Changing a nanobody against a bacterial TusA family protein

The target is a bacterial sulfurtransferase of the TusA family, and the binder is a nanobody (VHH).

Target sequence: MATAKPDWSCTHEFDGGEKECGELLLDLRLYFDPLEAGARVCVIANDPGAWIDLPAWCRVTGHRLLDKVHPFYLIEKKSI

Starting nanobody: QVQLQESGGGLVQAGGSLRLSCTYSGQTSSIEDMGWFRQAPGKERETVATIEMRGGRTQYADAVKGRFTISRDNAKDTVYLEMNSLKPEDTAVYYCASISSGTYQFYSGNWGQGTQVTVSS

Predicted structure:
């Protein structure tokens, strides 16, 4: 895995640290709720389960997963 | 639903090679990515290698770069992990996992059962 953050154009950054996916997704929901449509968040998630759970979370919420290079995920807040 | 079956694990001397296989079945047209993960006793599961099924982009953990290769054979519905120059620290249970576009399953829904790799010094 790459150890450095990809060169993405992010408007926000969310450091999930070593959180396991249950806590991670709760915190992500709270973080994303007030964001404007189109906000691009660089999410850091070191839990290997995030490789499965973040793509699934994006499908459930409607947010767009633009790219992933574990532990980094580029997620765009859904539009209405 | 996608089913995953790992095989190819075993005991090998340091410096040796193994090839792991992950055969996938079920609703396989929805699979977007496949990956190999491993868990050594007393440690958390860690990412080893991933492959995008469209386009074939691969990613590797730093610890395995230059030694391991992930690949796929669509004719056999199989993803491989070719492991060369094996070290005792590669000893772990190796798991295959998948991401599917049409599923809302979280975390535990897309893992295989695992195959043991043991590297002796």
């Amino acid at each position: 895995m790459a150890t450095a953050k990809p060169d993405w154009s992010c408007t926000h950054e969310f450091d999930g640290g070593e959180k396991e996916c249950g806590e991670l997704l709760l915190d992500l929901r709270l973080y994303f709720d007030p964001l404007e449509a189109g906000a691009r968040v660089c999410v850091i998630a070191n839990d290997p389960g995030a490789w499965i759970d973040l793509p699934a979370w994006c499908r459930v919420t409607g947010h767009r997963l633009l790219d992933k290079v574990h532990p980094f995920y580029l997620i765009e807040k859904k539009s209405i | 639903q996608v089913q995953l079956q790992e095989s190819g694990g075993g005991l090998v001397q340091a410096g040796g090679s193994l090839r792991l296989s992950c055969t996938y079945s079920g609703q396989t047209s929805s699979i977007e990515d496949m990956g190999w993960f491993r868990q050594a006793p007393g440690k958390e599961r860690e990412t080893v290698a991933t492959i995008e099924m469209r386009g074939g982009r691969t990613q590797y953990a730093d610890a395995v770069k230059g030694r391991f290769t992930i690949s796929r054979d669509n004719a056999k519905d199989t993803v491989y992990l070719e492991m060369n120059s094996l070290k005792p620290e590669d000893t772990a249970v190796y798991y295959c996992a998948s991401i599917s576009s049409g599923t809302y399953q979280f975390y535990s829904g897309n893992w295989g059962q695992g195959t043991q790799v043991t590297v002796s010094s």

Numbering runs sequentially along each chain, not by an antibody scheme. The target's site spans helical residues, including L25, W51, A56, R59 and V60, and a strand carrying D67, K68 and V69. All structures and binding effects here are computed, not measured. Every change is to the nanobody, and each trial is compared with the current lead, initially the starting design.

Trial 1. In CDR1, D33 touches the target's W51 and forms a salt bridge with K68; in CDR3, Y107 meets the target's G49 and D53. How do D33I and Y107I affect complex formation?

Prediction: It is strongly disfavoured, and no reliable pose emerges. Isoleucine cannot form the salt bridge, though either change could be responsible.

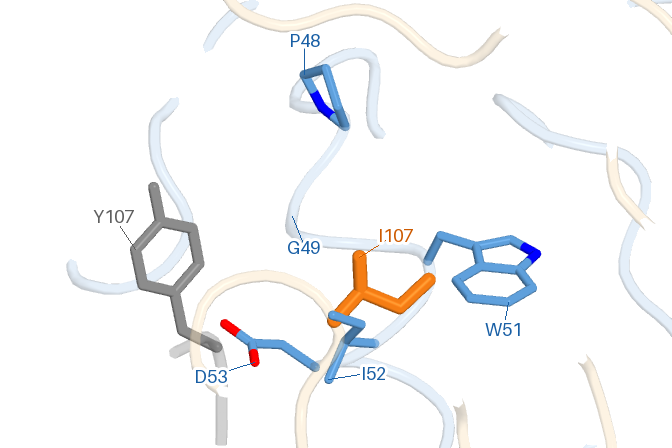
Y107I overlaid on the earlier pose near the target's G49 and D53, with the old side chain gray, the new orange and the target blue. Only one of the repeated predictions is pictured each time, with dashes for its possible hydrogen bonds; the text goes by what most predictions agree on, which may be fewer bonds.

Trial 2. In CDR3, I99 contacts the target's W51, P55 and K68, Q105 grazes A56, and F106 lies against L25, D53, A56, W57 and V60. True or false: I99E, Q105E and F106Y weaken binding?

Prediction: False, it strengthens, and this becomes the current lead. E99 still touches the target's W51 and P55 and adds salt bridges to R59 and K68, a plausible source of the gain. E105 remains peripheral, while Y106 keeps the target's L25, A56 and W57.

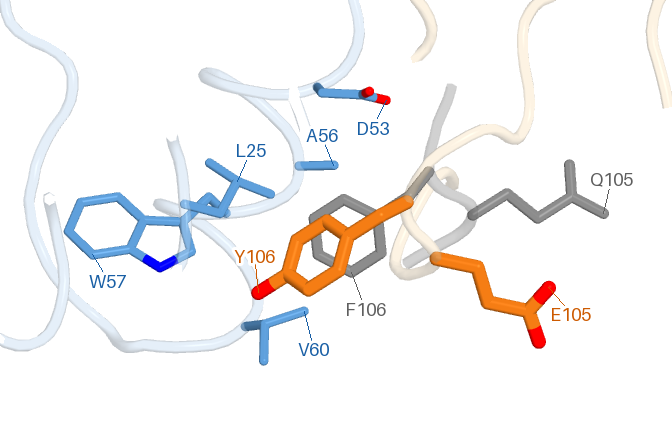
F106Y and Q105E with the target's L25, A56 and W57.

Trial 3. R57 in CDR2 pairs with the target's D67, while Y107 touches C21 and hydrogen-bonds to G22 and D53. Do R57Y and Y107I raise, lower or preserve binding?

Prediction: They lower it sharply, leaving placement uncertain. Losing the charge pair or the tyrosine at 107 may explain it.

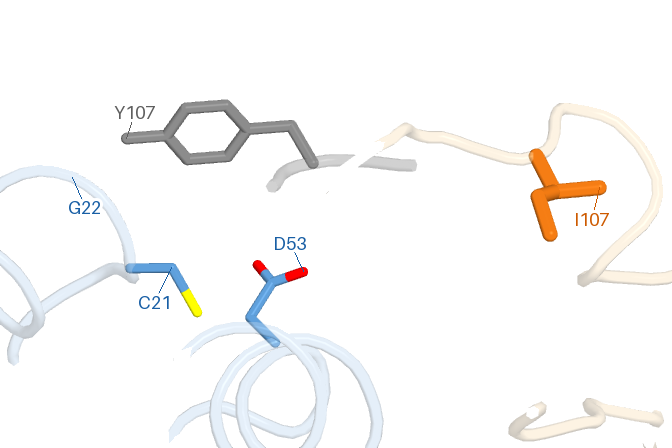
Y107I overlaid on the earlier pose near the target's C21, G22 and D53.

Trial 4. T50 in CDR2 rests against the target's W51, and Y106 against L25, A56 and W57. What do T50Y and Y106G do to complex formation?

Prediction: It is heavily disfavoured, with no dependable pose. Glycine probably leaves a nonpolar patch uncovered, so tyrosine at 50 cannot be judged separately.

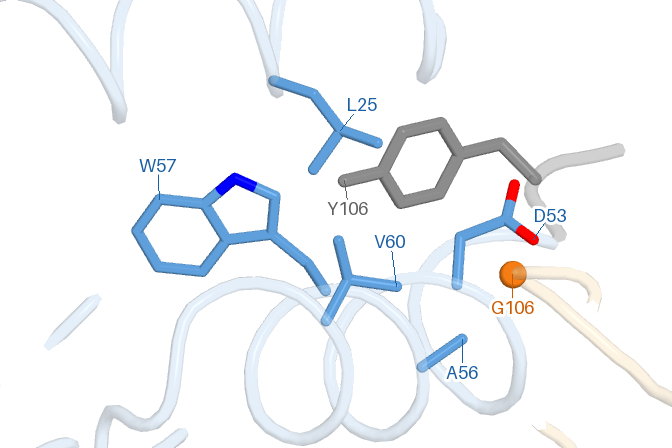
Y106G overlaid on the earlier pose near the target's L25, A56 and W57.

Trial 5. In CDR3, S98 brushes the target's W51 and I52, and E105 brushes D53 and A56. True or false: S98D and E105D weaken binding?

Prediction: False, it strengthens, and both changes are carried forward. D98 keeps the same light contacts and D105 only grazes the target's A56, so the contacts do not explain the gain.

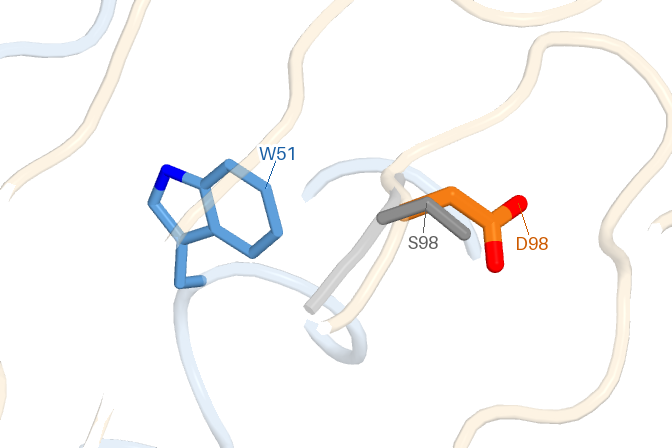
S98D beside the target's W51.

Trial 6. G35 in CDR1 skims the target's W51, E99 bridges R59 and K68, and Y106 covers the patch around W57. Do G35A, E99D and Y106H raise, lower or preserve binding?

Prediction: They lower it greatly, and no pose is convincing. Aspartate may be too short to reach both positive partners, and histidine offers less nonpolar surface.

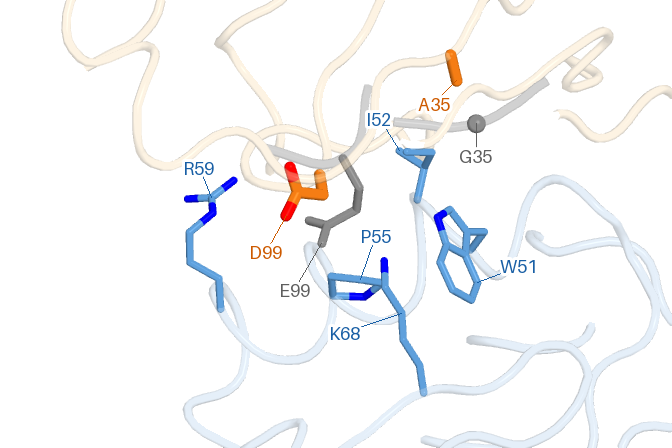
E99D and G35A with the target's W51, R59 and K68.

Trial 7. T50 contacts the target's W51, which G35 and CDR3's A97 only graze. How does complex formation respond to G35W, T50L and A97L?

Prediction: It is strongly disfavoured, without a settled pose. Enlarging three side chains around one tryptophan may overcrowd it.

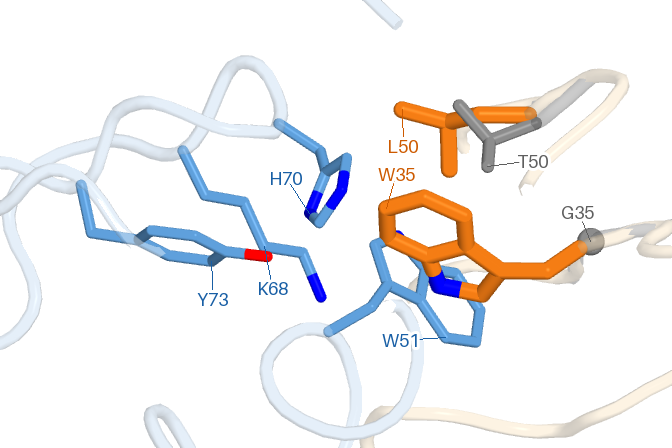
G35W and T50L overlaid on the earlier pose near the target's W51 and H70.

Trial 8. CDR3's S100 and S101 make backbone hydrogen bonds with the target's R59, and Y106 lies by W57. True or false: S100Q, S101F and Y106F weaken binding?

Prediction: True, by a wide margin, with no trustworthy pose. The starting design accommodated F106, so suspicion leans toward bulkier replacements for the serines distorting the loop.

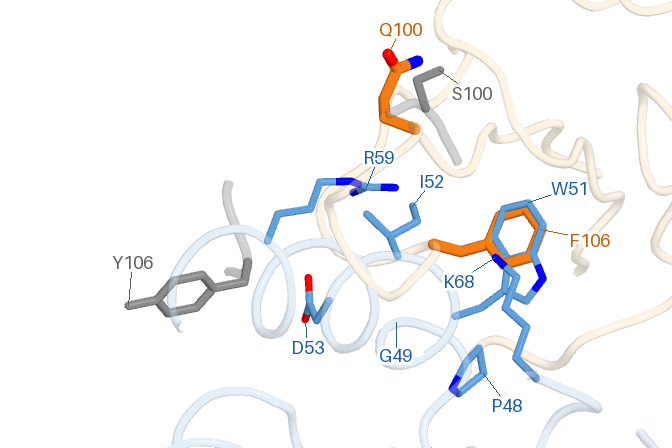
Y106F and S100Q overlaid on the earlier pose with the target's W51, D53 and R59.

Trial 9. In CDR3, Y104 leans on the target's R59 and V60, Y106 lies by W57, and S108 skims I52 and D53. Do Y104R, Y106F and S108Q raise, lower or preserve binding?

Prediction: They lower it steeply, and placement is unresolved. Repulsion between the new arginine and the target's R59 is one possible cause.

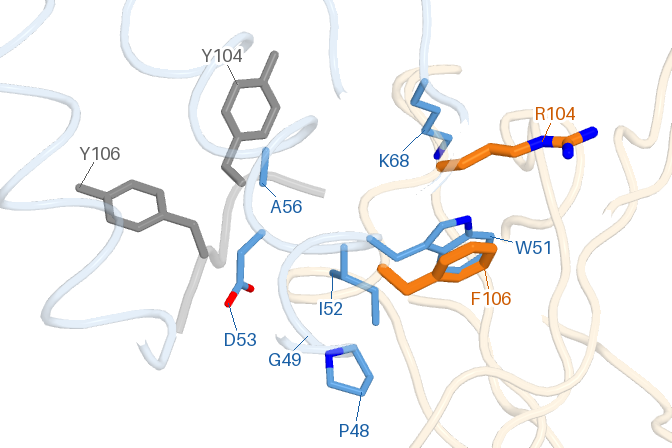
Y106F and Y104R overlaid on the earlier pose with the target's D53 and A56.

Trial 10. R57 binds the target's D67 and K68 backbone, while S101 and CDR3's T103 make backbone hydrogen bonds with R59. What follows for complex formation from R57Q, S101N and T103Y?

Prediction: It is greatly disfavoured, with no reliable pose. Glutamine gives up the salt bridge, and the larger residues may disturb the loop.

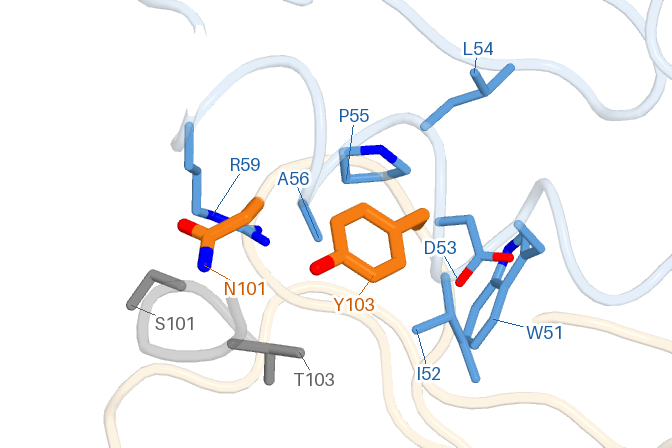
T103Y and S101N overlaid on the earlier pose near the target's P55 and R59.

Trial 11. T50 touches the target's W51, and Y104 touches R59 and V60. True or false: T50F and Y104L weaken binding?

Prediction: False, it strengthens, and the pair enters the current lead. F50 reaches the target's M1, W51 and H70, and the framework's T47 gains P48 and H70. L104 keeps both of the tyrosine's partners. Broader packing around position 50 may explain the gain, though neither change is tested alone.

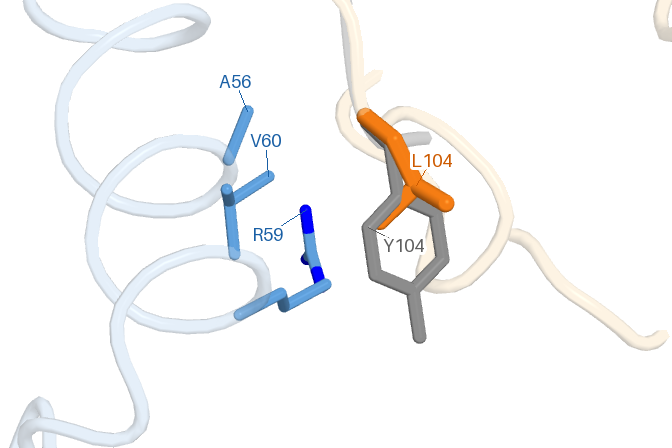
Y104L with the target's A56, R59 and V60.

Trial 12. F50 spans the target's M1, W51 and H70, R57 pairs with D67, and T103 bonds to R59. Do F50L, R57F and T103V raise, lower or preserve binding?

Prediction: They lower it greatly. L50 retains only the target's W51, F57 meets P48, W51 and H70, and V103 meets P55. The new nonpolar contacts apparently cannot replace the lost packing and polar bonds.

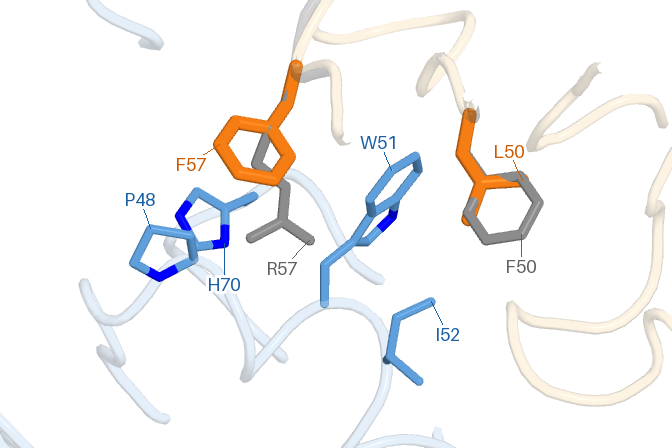
F50L and R57F near the target's P48, W51 and H70, with the old binder overlaid on the new pose.

Trial 13. F50 sits against the target's M1, W51 and H70, D98 grazes W51 and I52, and Y107 now only skims C21, G22, L25 and D53. How do F50M, D98G and Y107W affect complex formation?

Prediction: It is heavily disfavoured, and the pose is uncertain. Methionine lacks the flat ring, and glycine may loosen CDR3.

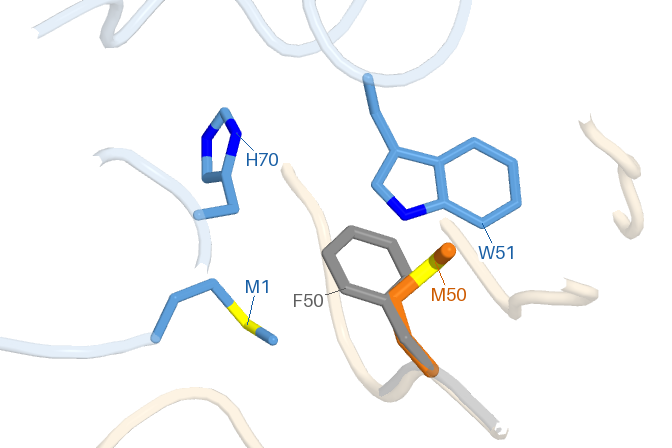
F50M overlaid on the earlier pose near the target's M1, W51 and H70.

Trial 14. Q59 in CDR2 touches the target's V69 and hydrogen-bonds to the backbone of K68 and H70, while Y107 makes only light contacts. True or false: Q59V and Y107N weaken binding?

Prediction: True, and greatly. The nanobody adopts a different pose, with V59 against the target's P48, W51 and H70 and N107 lacking a steady partner. Valine's side chain cannot hydrogen-bond, which may release the strand.

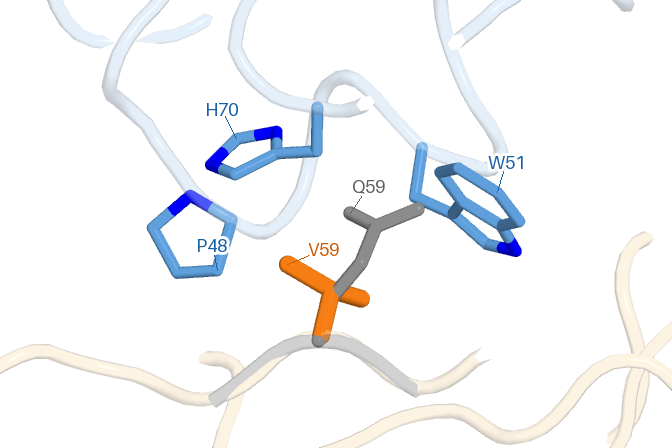
Q59V near the target's P48, W51 and H70, with the old binder overlaid on the new pose.

Trial 15. R57 holds the target's D67 and K68 backbone, and S101 bonds to R59. Do R57G and S101T raise, lower or preserve binding?

Prediction: They lower it sharply, with no dependable pose. Every variant replacing R57 fares badly, which suggests its salt bridge matters, although other changes always accompany it.

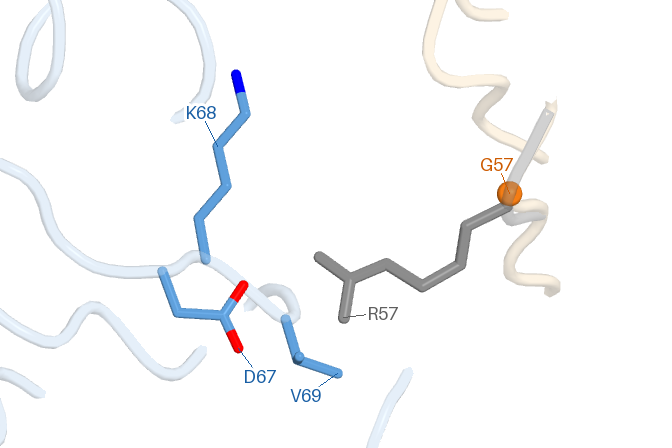
R57G overlaid on the earlier pose near the target's D67, K68 and V69.

Trial 16. L104 contacts the target's R59 and V60, and G109 in CDR3 brushes I52. What do L104V and G109T mean for complex formation?

Prediction: It is strongly disfavoured, and the pose shifts. T109 meets the target's I52 and hydrogen-bonds to R59, and T47 bonds to W51. However, V104 loses steady contact, perhaps being too short, and T47 and F50 both leave the target's M1.

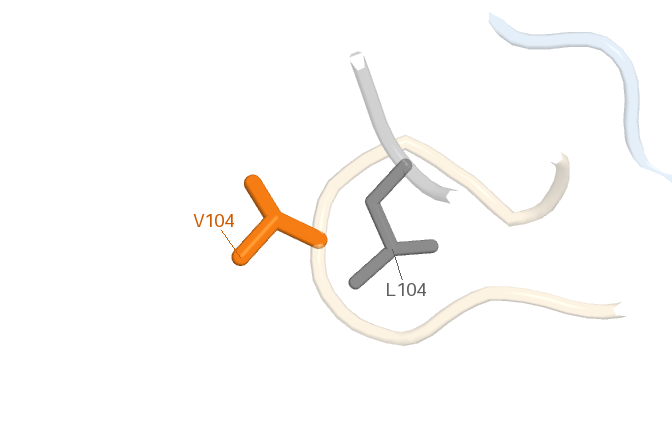
L104V, with the old binder overlaid on the new pose and no target residue close enough to draw.

Trial 17. G35 skims the target's W51, F50 covers M1, W51 and H70, and S100 bonds to R59. True or false: G35I, F50V and S100D weaken binding?

Prediction: True, by a large margin, with no convincing pose. Isoleucine may crowd the target's W51, while valine probably lacks the ring's reach.

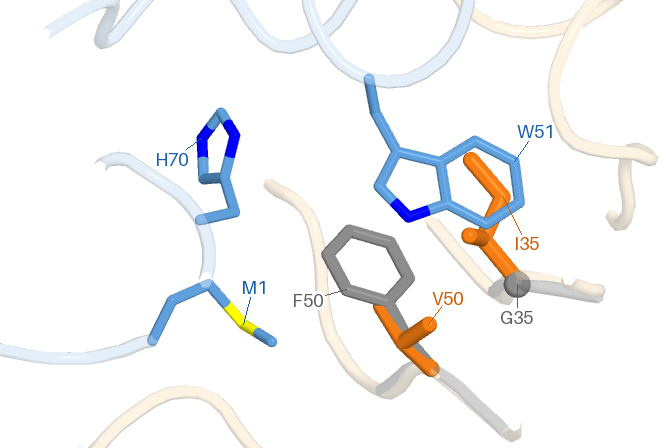
F50V and G35I overlaid on the earlier pose near the target's M1, W51 and H70.

The best design overall comes from trial 11 and carries T50F, S98D, I99E, Y104L, Q105D and F106Y. It is predicted to bind far better than the starting design, with moderate confidence in its interface.

Final sequence: QVQLQESGGGLVQAGGSLRLSCTYSGQTSSIEDMGWFRQAPGKERETVAFIEMRGGRTQYADAVKGRFTISRDNAKDTVYLEMNSLKPEDTAVYYCADESSGTLDYYSGNWGQGTQVTVSS

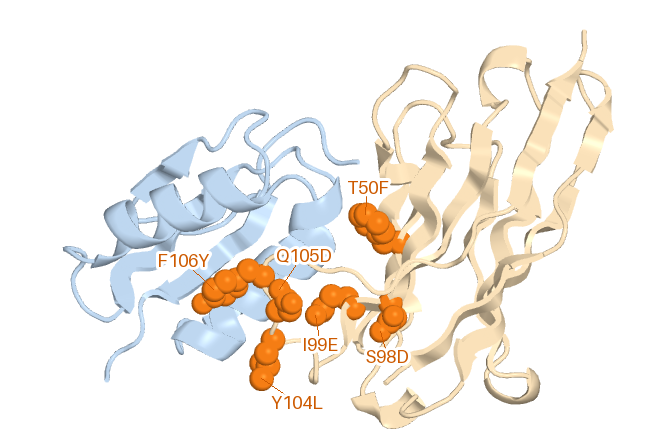
The whole final complex, target pale blue and nanobody pale orange, with side chains that differ from the start as orange spheres.

What does this target want from a binder? Since changes always come in groups, individual preferences are inferences. The predictions favour enclosing the target's W51 with the nanobody's F37 and F50, while keeping glycine at 35. They favour complementary charges: E99 between the target's R59 and K68, D33 beside K68, and R57 facing D67. The nanobody's Q59 supplies hydrogen bonds to the target's backbone.

In CDR3, they favour small polar residues at 100, 101 and 103, whose backbone holds the target's R59, leucine at 104 against V60, and an aromatic ring at 106 over L25, A56 and W57. Tyrosine at 107 is worth keeping despite its light contacts. They disfavour trading charge pairs for nonpolar contacts, shrinking 50, 99 or 106, and adding bulk or positive charge beside the target's R59.